Student: The target is a DUF3572 family protein from Ancylobacter, possibly one domain of it, and the binder is a nanobody.
Target sequence: MLDPRPINRDRAEWIAIAVLGSIAKDPSRLERFLTVTGIAPRAVRVLADDERFLAGVVDYVAEDPALVAIILSELSLHPADLSMAQYALRKPKREEPSSNVVRLPIPPRRVK
Starting nanobody: EVQLVESGGGLVQAGGSLRLSCVASGIDVKDSFLAWYRQPPGNERDWVATIYRGYIMYADSVKGRFTVSRDNAKNTLYLQMNSLEPEDTATYYCWDLFDLIWGQGTLVTVSS

Predicted structure:
Amino acid sequence: MLDPRPINRDRAEWIAIAVLGSIAKDPSRLERFLTVTGIAPRAVRVLADDERFLAGVVDYVAEDPALVAIILSELSLHPADLSMAQYALRKPKREEPSSNVVRLPIPPRRVK
Amino acid sequence: EVQLVESGGGLVQAGGSLRLSCVASGIDVKDSFLAWYRQPPGNERDWVATIYRGYIMYADSVKGRFTVSRDNAKNTLYLQMNSLEPEDTATYYCWDLFDLIWGQGTLVTVSS
């Protein structure tokens, strides 16, 4: 029976980080991942905070059924957890809600 | 130079406890993706626990018996092992994902 959990972006990121750890623990598994993605090993430190990278990690695993089976077993996750993480990390960040309340906009330039 | 050094292994009777230490240099444990693994004699290396930022995960086989913690002032990762069983006999390694570095390992032998 599937557990109908709500979409939770924090849990999705948590799952992706755990999945990355599962890939990285095995040198052969990690080498293949880095080769396929073209990522330098030391860049992983910076990329681990990037949601697009984390989404890519989940997608990488999801495309290999044998790897899915291994990682779900290692992390005690349900297949639905991986599917939820994949979906949640591909969604745009939460949109600003419409409101009658006057709001002061944040400057669109990201550096103050 | 990143370096991880495990210690605290030894011979213990079943039901006993041990605390393993992993002293890090060249990184800050509070900012690192760290894990404990173990390699039973004649077997492959098994994941035990992971700590990164505010989350910690454990393998099912050790949940409730093992606890991971950090002492940032000593730059040290710990593995507190309670209710030890003969099946816990292994060489225990700490591992740093961001630098792809393993420690040299510390042997834990649990006698019946």
No binding has been measured here: the structures and the effects of every mutation alike are a model's predictions. Trial 1 is F98Y, in CDR3. How does it compare with the parent, the starting design?

Tutor: F98Y is predicted to destabilize the complex strongly, so the parent stays as it is. Residues are numbered straight along each chain, not by an antibody scheme. In the parent, the binder's Phe98 lies against the target's Val44, Arg45 and Ala48, on a helical surface. With Tyr98 the model no longer settles on a trustworthy placement, so there are no new contacts to read. The mutation adds only a hydroxyl, so a likely reason is that a polar group is unwelcome in this mostly greasy spot.

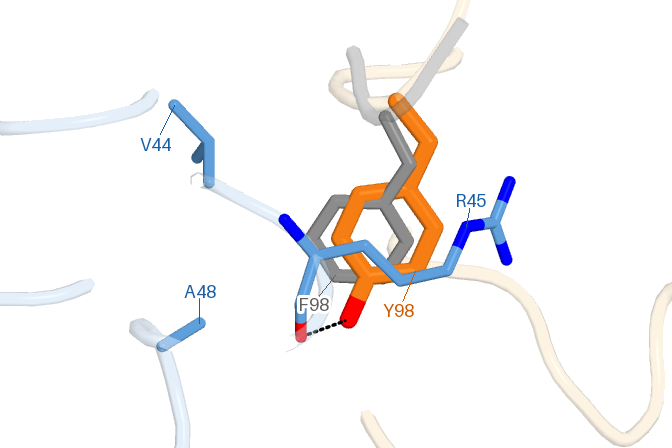
Close-up of F98Y, with the old side chain in gray, the new one in orange and the target's Val44, Arg45 and Ala48 in blue. Dashes in these pictures mark polar contacts in a single prediction; the text follows the consensus of the predictions, so the two can differ.

Student: Trial 2 joins two mutations, F33W/M57F, one in CDR1 and one in CDR2. What happens?

Tutor: Predicted affinity increases by a large margin, and the double mutant becomes the parent. Phe33 touches the target's Ile17 and Gly21; Trp33 keeps both and adds Leu20. Met57 sits against Trp14, Ala18 and Leu75, while Phe57 keeps the first two and exchanges Leu75 for Ile17. Nearby, the binder's Tyr55 gains contact with the target's Glu13, including a hydrogen bond, and Tyr52 now reaches Ala48, which Phe98 gives up. More aromatic surface against a nonpolar helix face probably helps, but the two mutations came together, so the gain can't be divided between them.

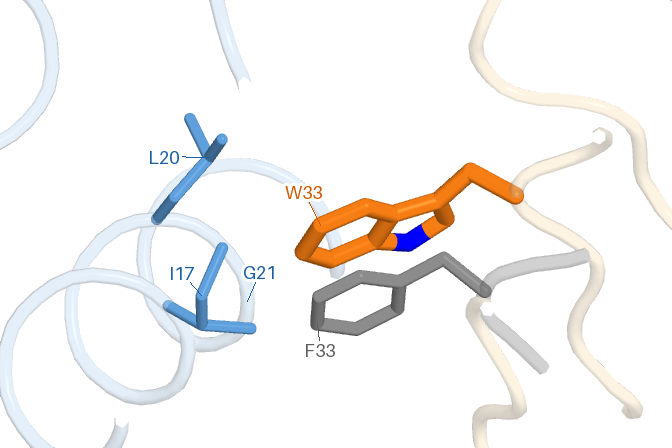
Close-up of F33W from the F33W/M57F pair, with the target's Ile17, Leu20 and Gly21.

Student: Trial 3 is F57Y, at the CDR2 position that has just changed. Is Tyr as good as Phe there?

Tutor: Not by this calculation, which disfavors it heavily; Phe57 stays in the parent. Phe57 rests on the target's Trp14, Ile17 and Ala18, and once it is Tyr the model has no reliable pose to offer. The ring is the same, so the added hydroxyl is the natural suspect: it may pay a price for sitting among nonpolar neighbors.

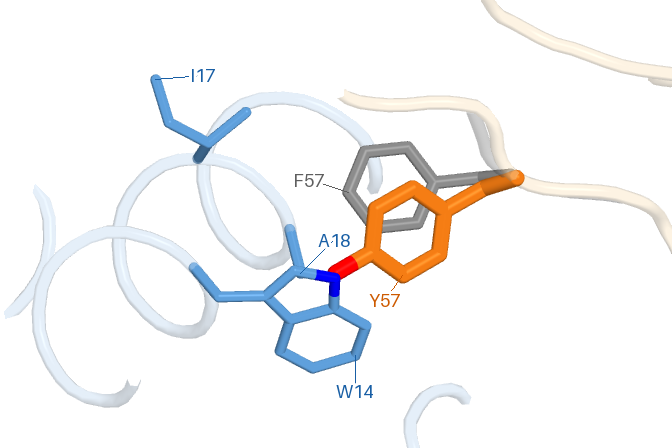
Close-up of F57Y, the variant laid onto the earlier design's pose, with the target's Trp14, Ile17 and Ala18.

Student: Trial 4 returns to CDR3 with F98L. That keeps the position nonpolar but removes the ring. What is the result?

Tutor: A large predicted loss, and the parent is unchanged. In this parent, Phe98 touches the target's Val44 and Arg45, and its backbone hydrogen-bonds with the backbone of Arg42. With Leu98 the predicted placement becomes unreliable. Leu is as greasy as the site could ask, so being nonpolar seems not to be enough; the flat aromatic ring probably matters too.

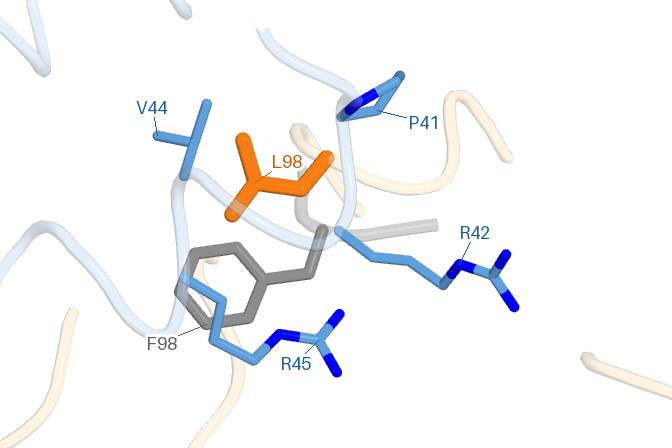
Close-up of F98L, with the target's Pro41, Arg42, Val44 and Arg45.

Student: Trial 5 is D99E, next door in CDR3. The charge stays and the side chain grows by one carbon. Does that matter?

Tutor: It is predicted to stabilize the complex, a plain gain rather than a dramatic one, and Glu99 joins the parent. Asp99 forms a salt bridge with the target's Arg42. Glu99 keeps that salt bridge and also lies against the same arginine. The extra contact may contribute, though it is a small change on which to rest the whole effect.

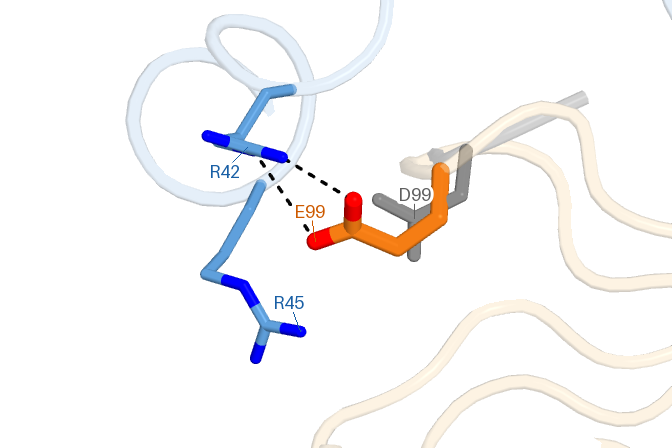
Close-up of D99E, with the target's Arg42 and Arg45.

Student: Trial 6 is F98W. This time the ring at position 98 gets larger. How does it fare?

Tutor: F98W is strongly disfavored by the calculation, so Phe98 remains. Trp98 still touches the target's Val44 and Arg45, but the backbone hydrogen bond with Arg42 is gone. Elsewhere, the binder's Tyr52 picks up a hydrogen bond to the target's Asp49, which evidently doesn't compensate. Trp is bulkier than Phe, and a reasonable inference is that the extra size disturbs how this part of CDR3 sits.

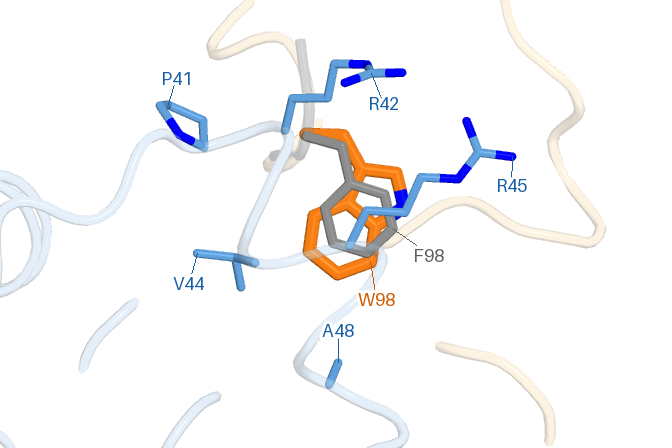
Close-up of F98W, with the target's Pro41, Arg42, Val44, Arg45 and Ala48.

Student: Trial 7 is Y52F, in CDR2. It removes a hydroxyl and leaves the ring. What does the prediction say?

Tutor: Predicted affinity increases, again by a plain margin, and Phe52 enters the parent. Tyr52 rests on the target's Ile17 and Ala48; Phe52 keeps only Ala48. Meanwhile the neighboring Arg53 of the binder gains a hydrogen bond from its side chain to the backbone of the target's Arg45. In this parent Tyr52 has no hydrogen bond to the target, so losing the hydroxyl probably costs little and leaves a less polar surface against Ala48.

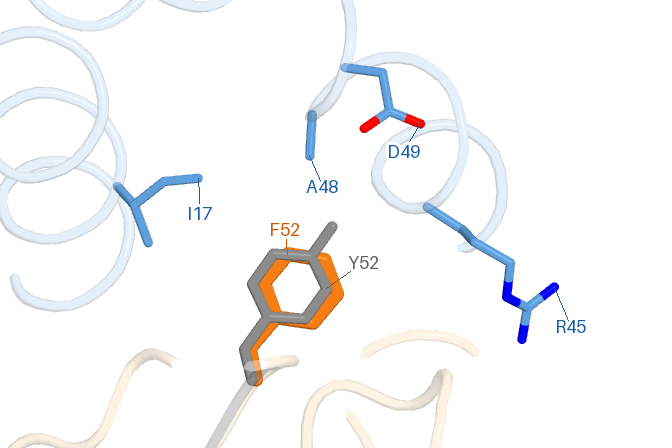
Close-up of Y52F, with the target's Ile17, Arg45, Ala48 and Asp49.

Student: Trial 8 is W33F, which puts the original CDR1 residue back into the current parent. Does position 33 still care?

Tutor: Very much: this is a large predicted loss, and Trp33 stays. Trp33 touches the target's Ile17, Leu20, Gly21 and Ala24, whereas Phe33 keeps only Leu20 and Gly21. The smaller ring likely covers too little of the helix. This trial also tests position 33 alone, so it supports a real role for Trp33 in the present design, though it doesn't measure its share of the earlier double mutation.

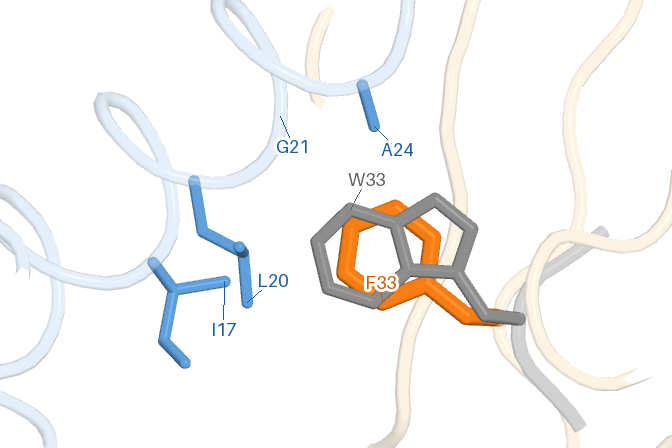
Close-up of W33F, with the target's Ile17, Leu20, Gly21 and Ala24.

Student: Trial 9 is F98W once more, now with Phe52 in the parent. Does the new background change the answer?

Tutor: No, the mutation is again predicted to destabilize the complex by a large margin, and the parent keeps Phe98. The contacts do differ. Phe98 lies against the target's Arg42, Val44 and Arg45; Trp98 turns to Leu20, Ala24, Leu30, Phe33, Pro41 and Val44, all on the target. The backbone hydrogen bond from the binder's Asp31 to Arg45 disappears. So Trp98 touches more residues and still scores worse, perhaps because its bulk shifts the loop from a better arrangement. A longer list of contacts is not in itself a better interface.

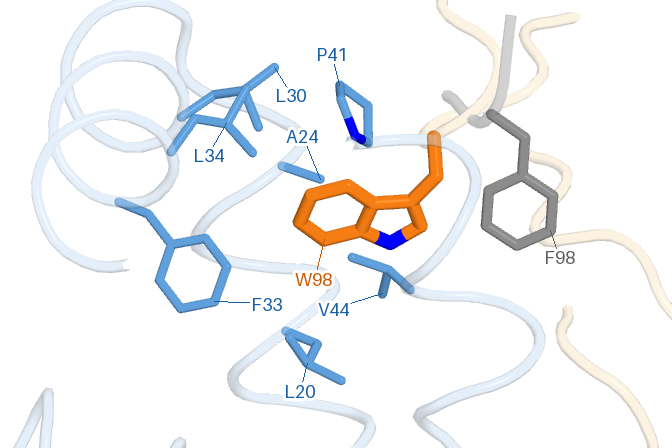
Close-up of F98W in the later parent, with the target's Leu20, Ala24, Leu30, Phe33, Leu34, Pro41 and Val44.

Student: Trial 10 is E99N, in CDR3. The side chain stays polar but loses its charge. What follows?

Tutor: Predicted affinity is essentially unchanged, so the parent stands. Glu99's salt bridge with the target's Arg42 becomes a hydrogen bond from Asn99 to the same residue, and the binder's Tyr37 gains contact with Lys25. A polar partner for Arg42 may be enough here, with no full charge needed.

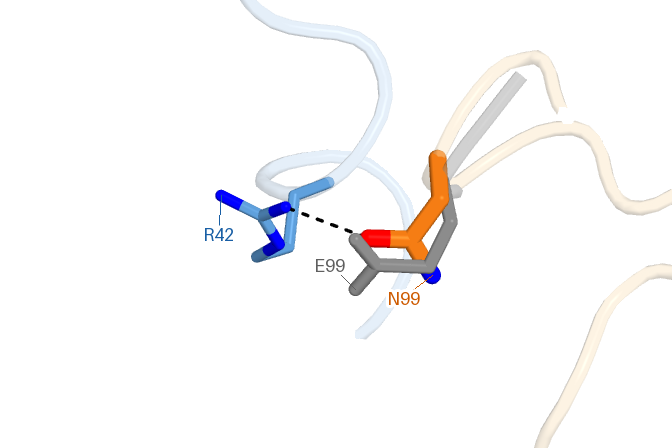
Close-up of E99N, with the target's Arg42.

Student: Trial 11 is R53Y, in CDR2, trading a positive charge for an aromatic ring. Is that tolerated?

Tutor: It is not: the calculation disfavors it strongly, and Arg53 remains. Arg53 makes a salt bridge with the target's Asp49 and a hydrogen bond to the backbone of Arg45. For Tyr53 the model finds no dependable placement. Tyr carries no positive charge to pair with Asp49, which is probably a good part of the problem.

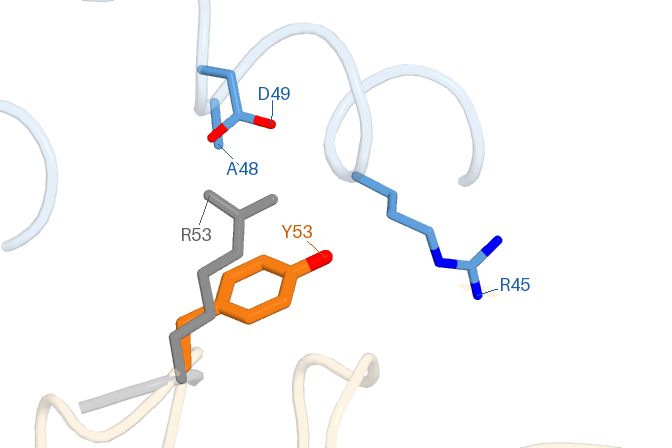
Close-up of R53Y, the variant laid onto the earlier design's pose, with the target's Arg45, Ala48 and Asp49.

Student: Trial 12 is W33I, a nonpolar but non-aromatic residue in CDR1. How does Ile do?

Tutor: Another large predicted loss, leaving Trp33 in the parent. Trp33 covers the target's Ile17, Leu20, Gly21 and Ala24, and with Ile33 the pose is no longer dependable. Ile is much smaller and has no ring, so it likely can't cover the same patch. Together with W33F, this suggests that the position needs the full breadth of Trp.

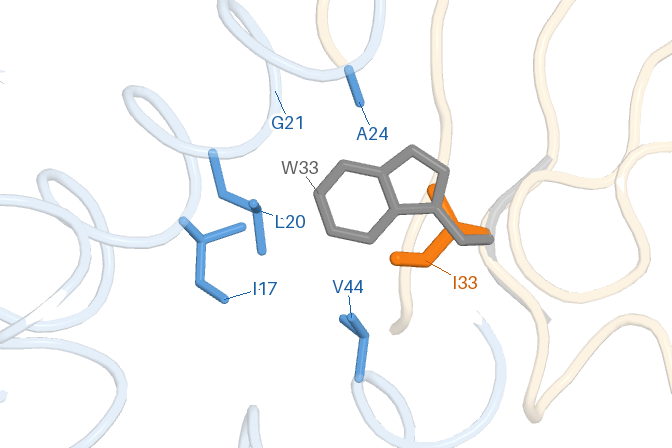
Close-up of W33I, the variant laid onto the earlier design's pose, with the target's Ile17, Leu20, Gly21, Ala24 and Val44.

Student: Trial 13 is E99W, a much larger change at that CDR3 position. What does it do?

Tutor: Next to nothing overall: predicted binding is about level with the parent, which is kept. Trp99 gives up the salt bridge with the target's Arg42 but lies against that same residue, while the binder's Asp31 loses its backbone hydrogen bond to Arg45. Broad contact with Arg42 may make up for the missing charge pair. Since Glu, Asn and Trp come out alike, the salt bridge doesn't look essential, and the earlier gain from D99E isn't fully explained by the contacts.

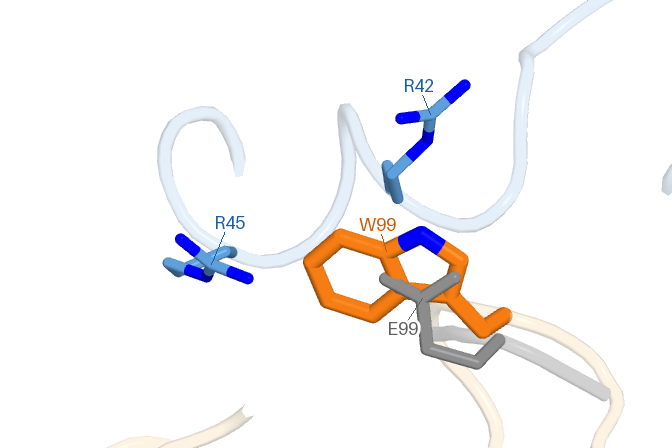
Close-up of E99W, with the target's Arg42 and Arg45.

Student: Trial 14 is L100E, at the next CDR3 position. Can it carry a negative charge?

Tutor: The prediction is a large loss, and Leu100 stays. Leu100 rests on the target's Pro41; Glu100 holds no lasting contact with the target at all. A charged side chain gains little from a nonpolar proline, which is the likely reason.

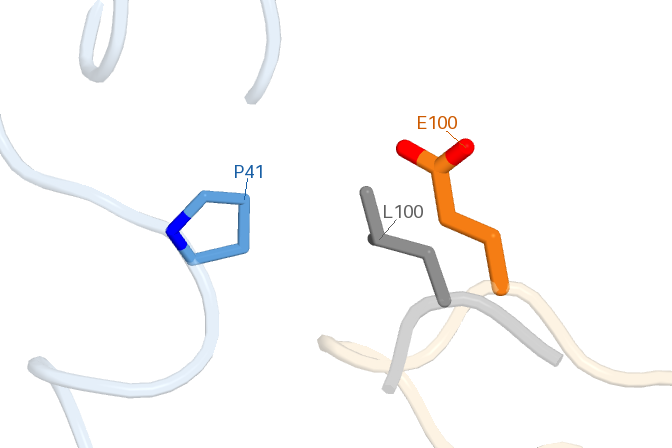
Close-up of L100E, with the target's Pro41.

Student: Trial 15 is L100K, with the opposite charge. Does the sign matter?

Tutor: Apparently not, as L100K is also predicted to destabilize the complex strongly; the parent is unchanged. The contact between Leu100 and the target's Pro41 is replaced by a pose too uncertain to interpret. With both signs failing, charge itself seems to be what this spot rejects.

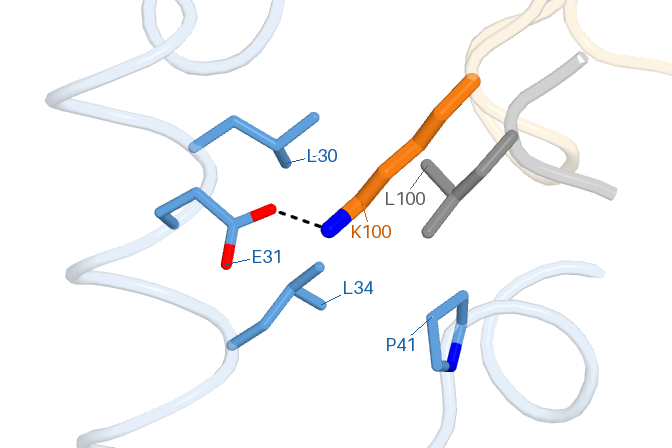
Close-up of L100K, with the target's Leu30, Glu31, Leu34 and Pro41.

Student: Trial 16 is L100I, which only moves the branch of the side chain. What is the effect?

Tutor: The calculation sees no real difference, so Leu100 is retained. Ile100 touches the target's Pro41 just as Leu100 does, and the binder's Tyr37 gains contact with Lys25. The two side chains match in size and greasiness, which probably explains the tie.

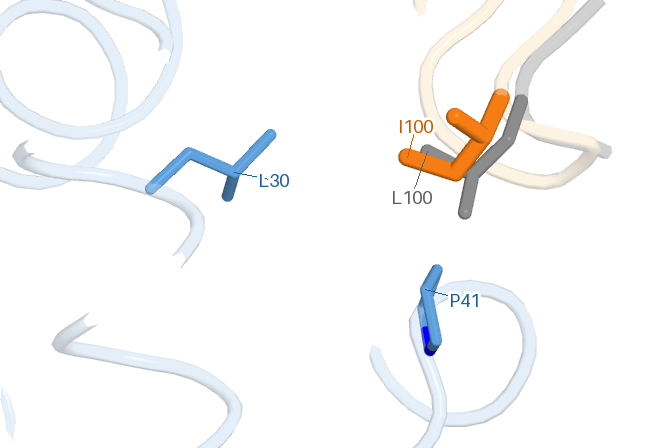
Close-up of L100I, with the target's Leu30 and Pro41.

Student: Which design stands as the best, and what does it carry?

Tutor: The parent left by trial 7, with F33W, M57F, D99E and Y52F. It is predicted to bind far better than the starting design, and its modelled interface is a confident one.
Final nanobody: EVQLVESGGGLVQAGGSLRLSCVASGIDVKDSWLAWYRQPPGNERDWVATIFRGYIFYADSVKGRFTVSRDNAKNTLYLQMNSLEPEDTATYYCWDLFELIWGQGTLVTVSS

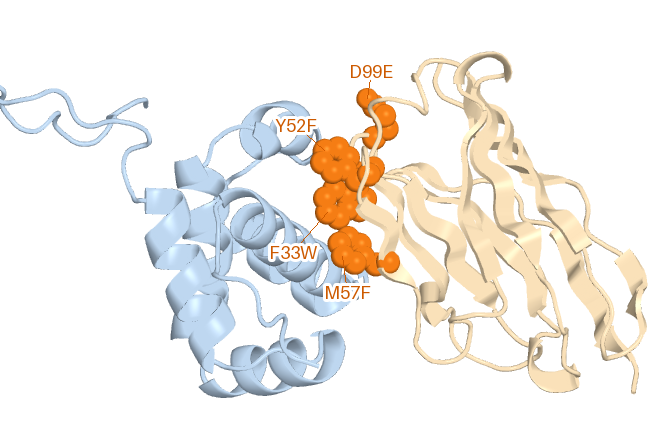
The whole final complex, with the target pale blue, the binder pale orange and the side chains that differ from the start shown as orange spheres.

Student: What, then, does this target want from a binder?

Tutor: The predictions favor broad aromatic side chains against its nonpolar helix surface, with a few polar contacts at the edge. Position 33 wants Trp, over Ile17, Leu20, Gly21 and Ala24 of the target; both Phe and Ile lose heavily. Position 57 favors Phe near Trp14, Ile17 and Ala18, and Tyr fails there, although the gain over Met was only seen together with F33W. Position 98 is the strictest: Phe beside Arg42, Val44 and Arg45, with Tyr, Leu and Trp all much worse. At position 52, Phe is preferred to Tyr against Ala48.

Among the polar contacts, keep Arg53, which pairs with the target's Asp49; Tyr was the only alternative tried. Position 99, facing Arg42, is forgiving: Glu, Asn and Trp are predicted to be about equal, and Glu improved on Asp. Position 100 needs a nonpolar side chain against Pro41, either Leu or Ile.

What to avoid is a charge at position 100, an added hydroxyl at 57 or 98, and a smaller side chain at 33. Nor should contacts simply be counted, since Trp98 gained several and was still predicted to bind far less well.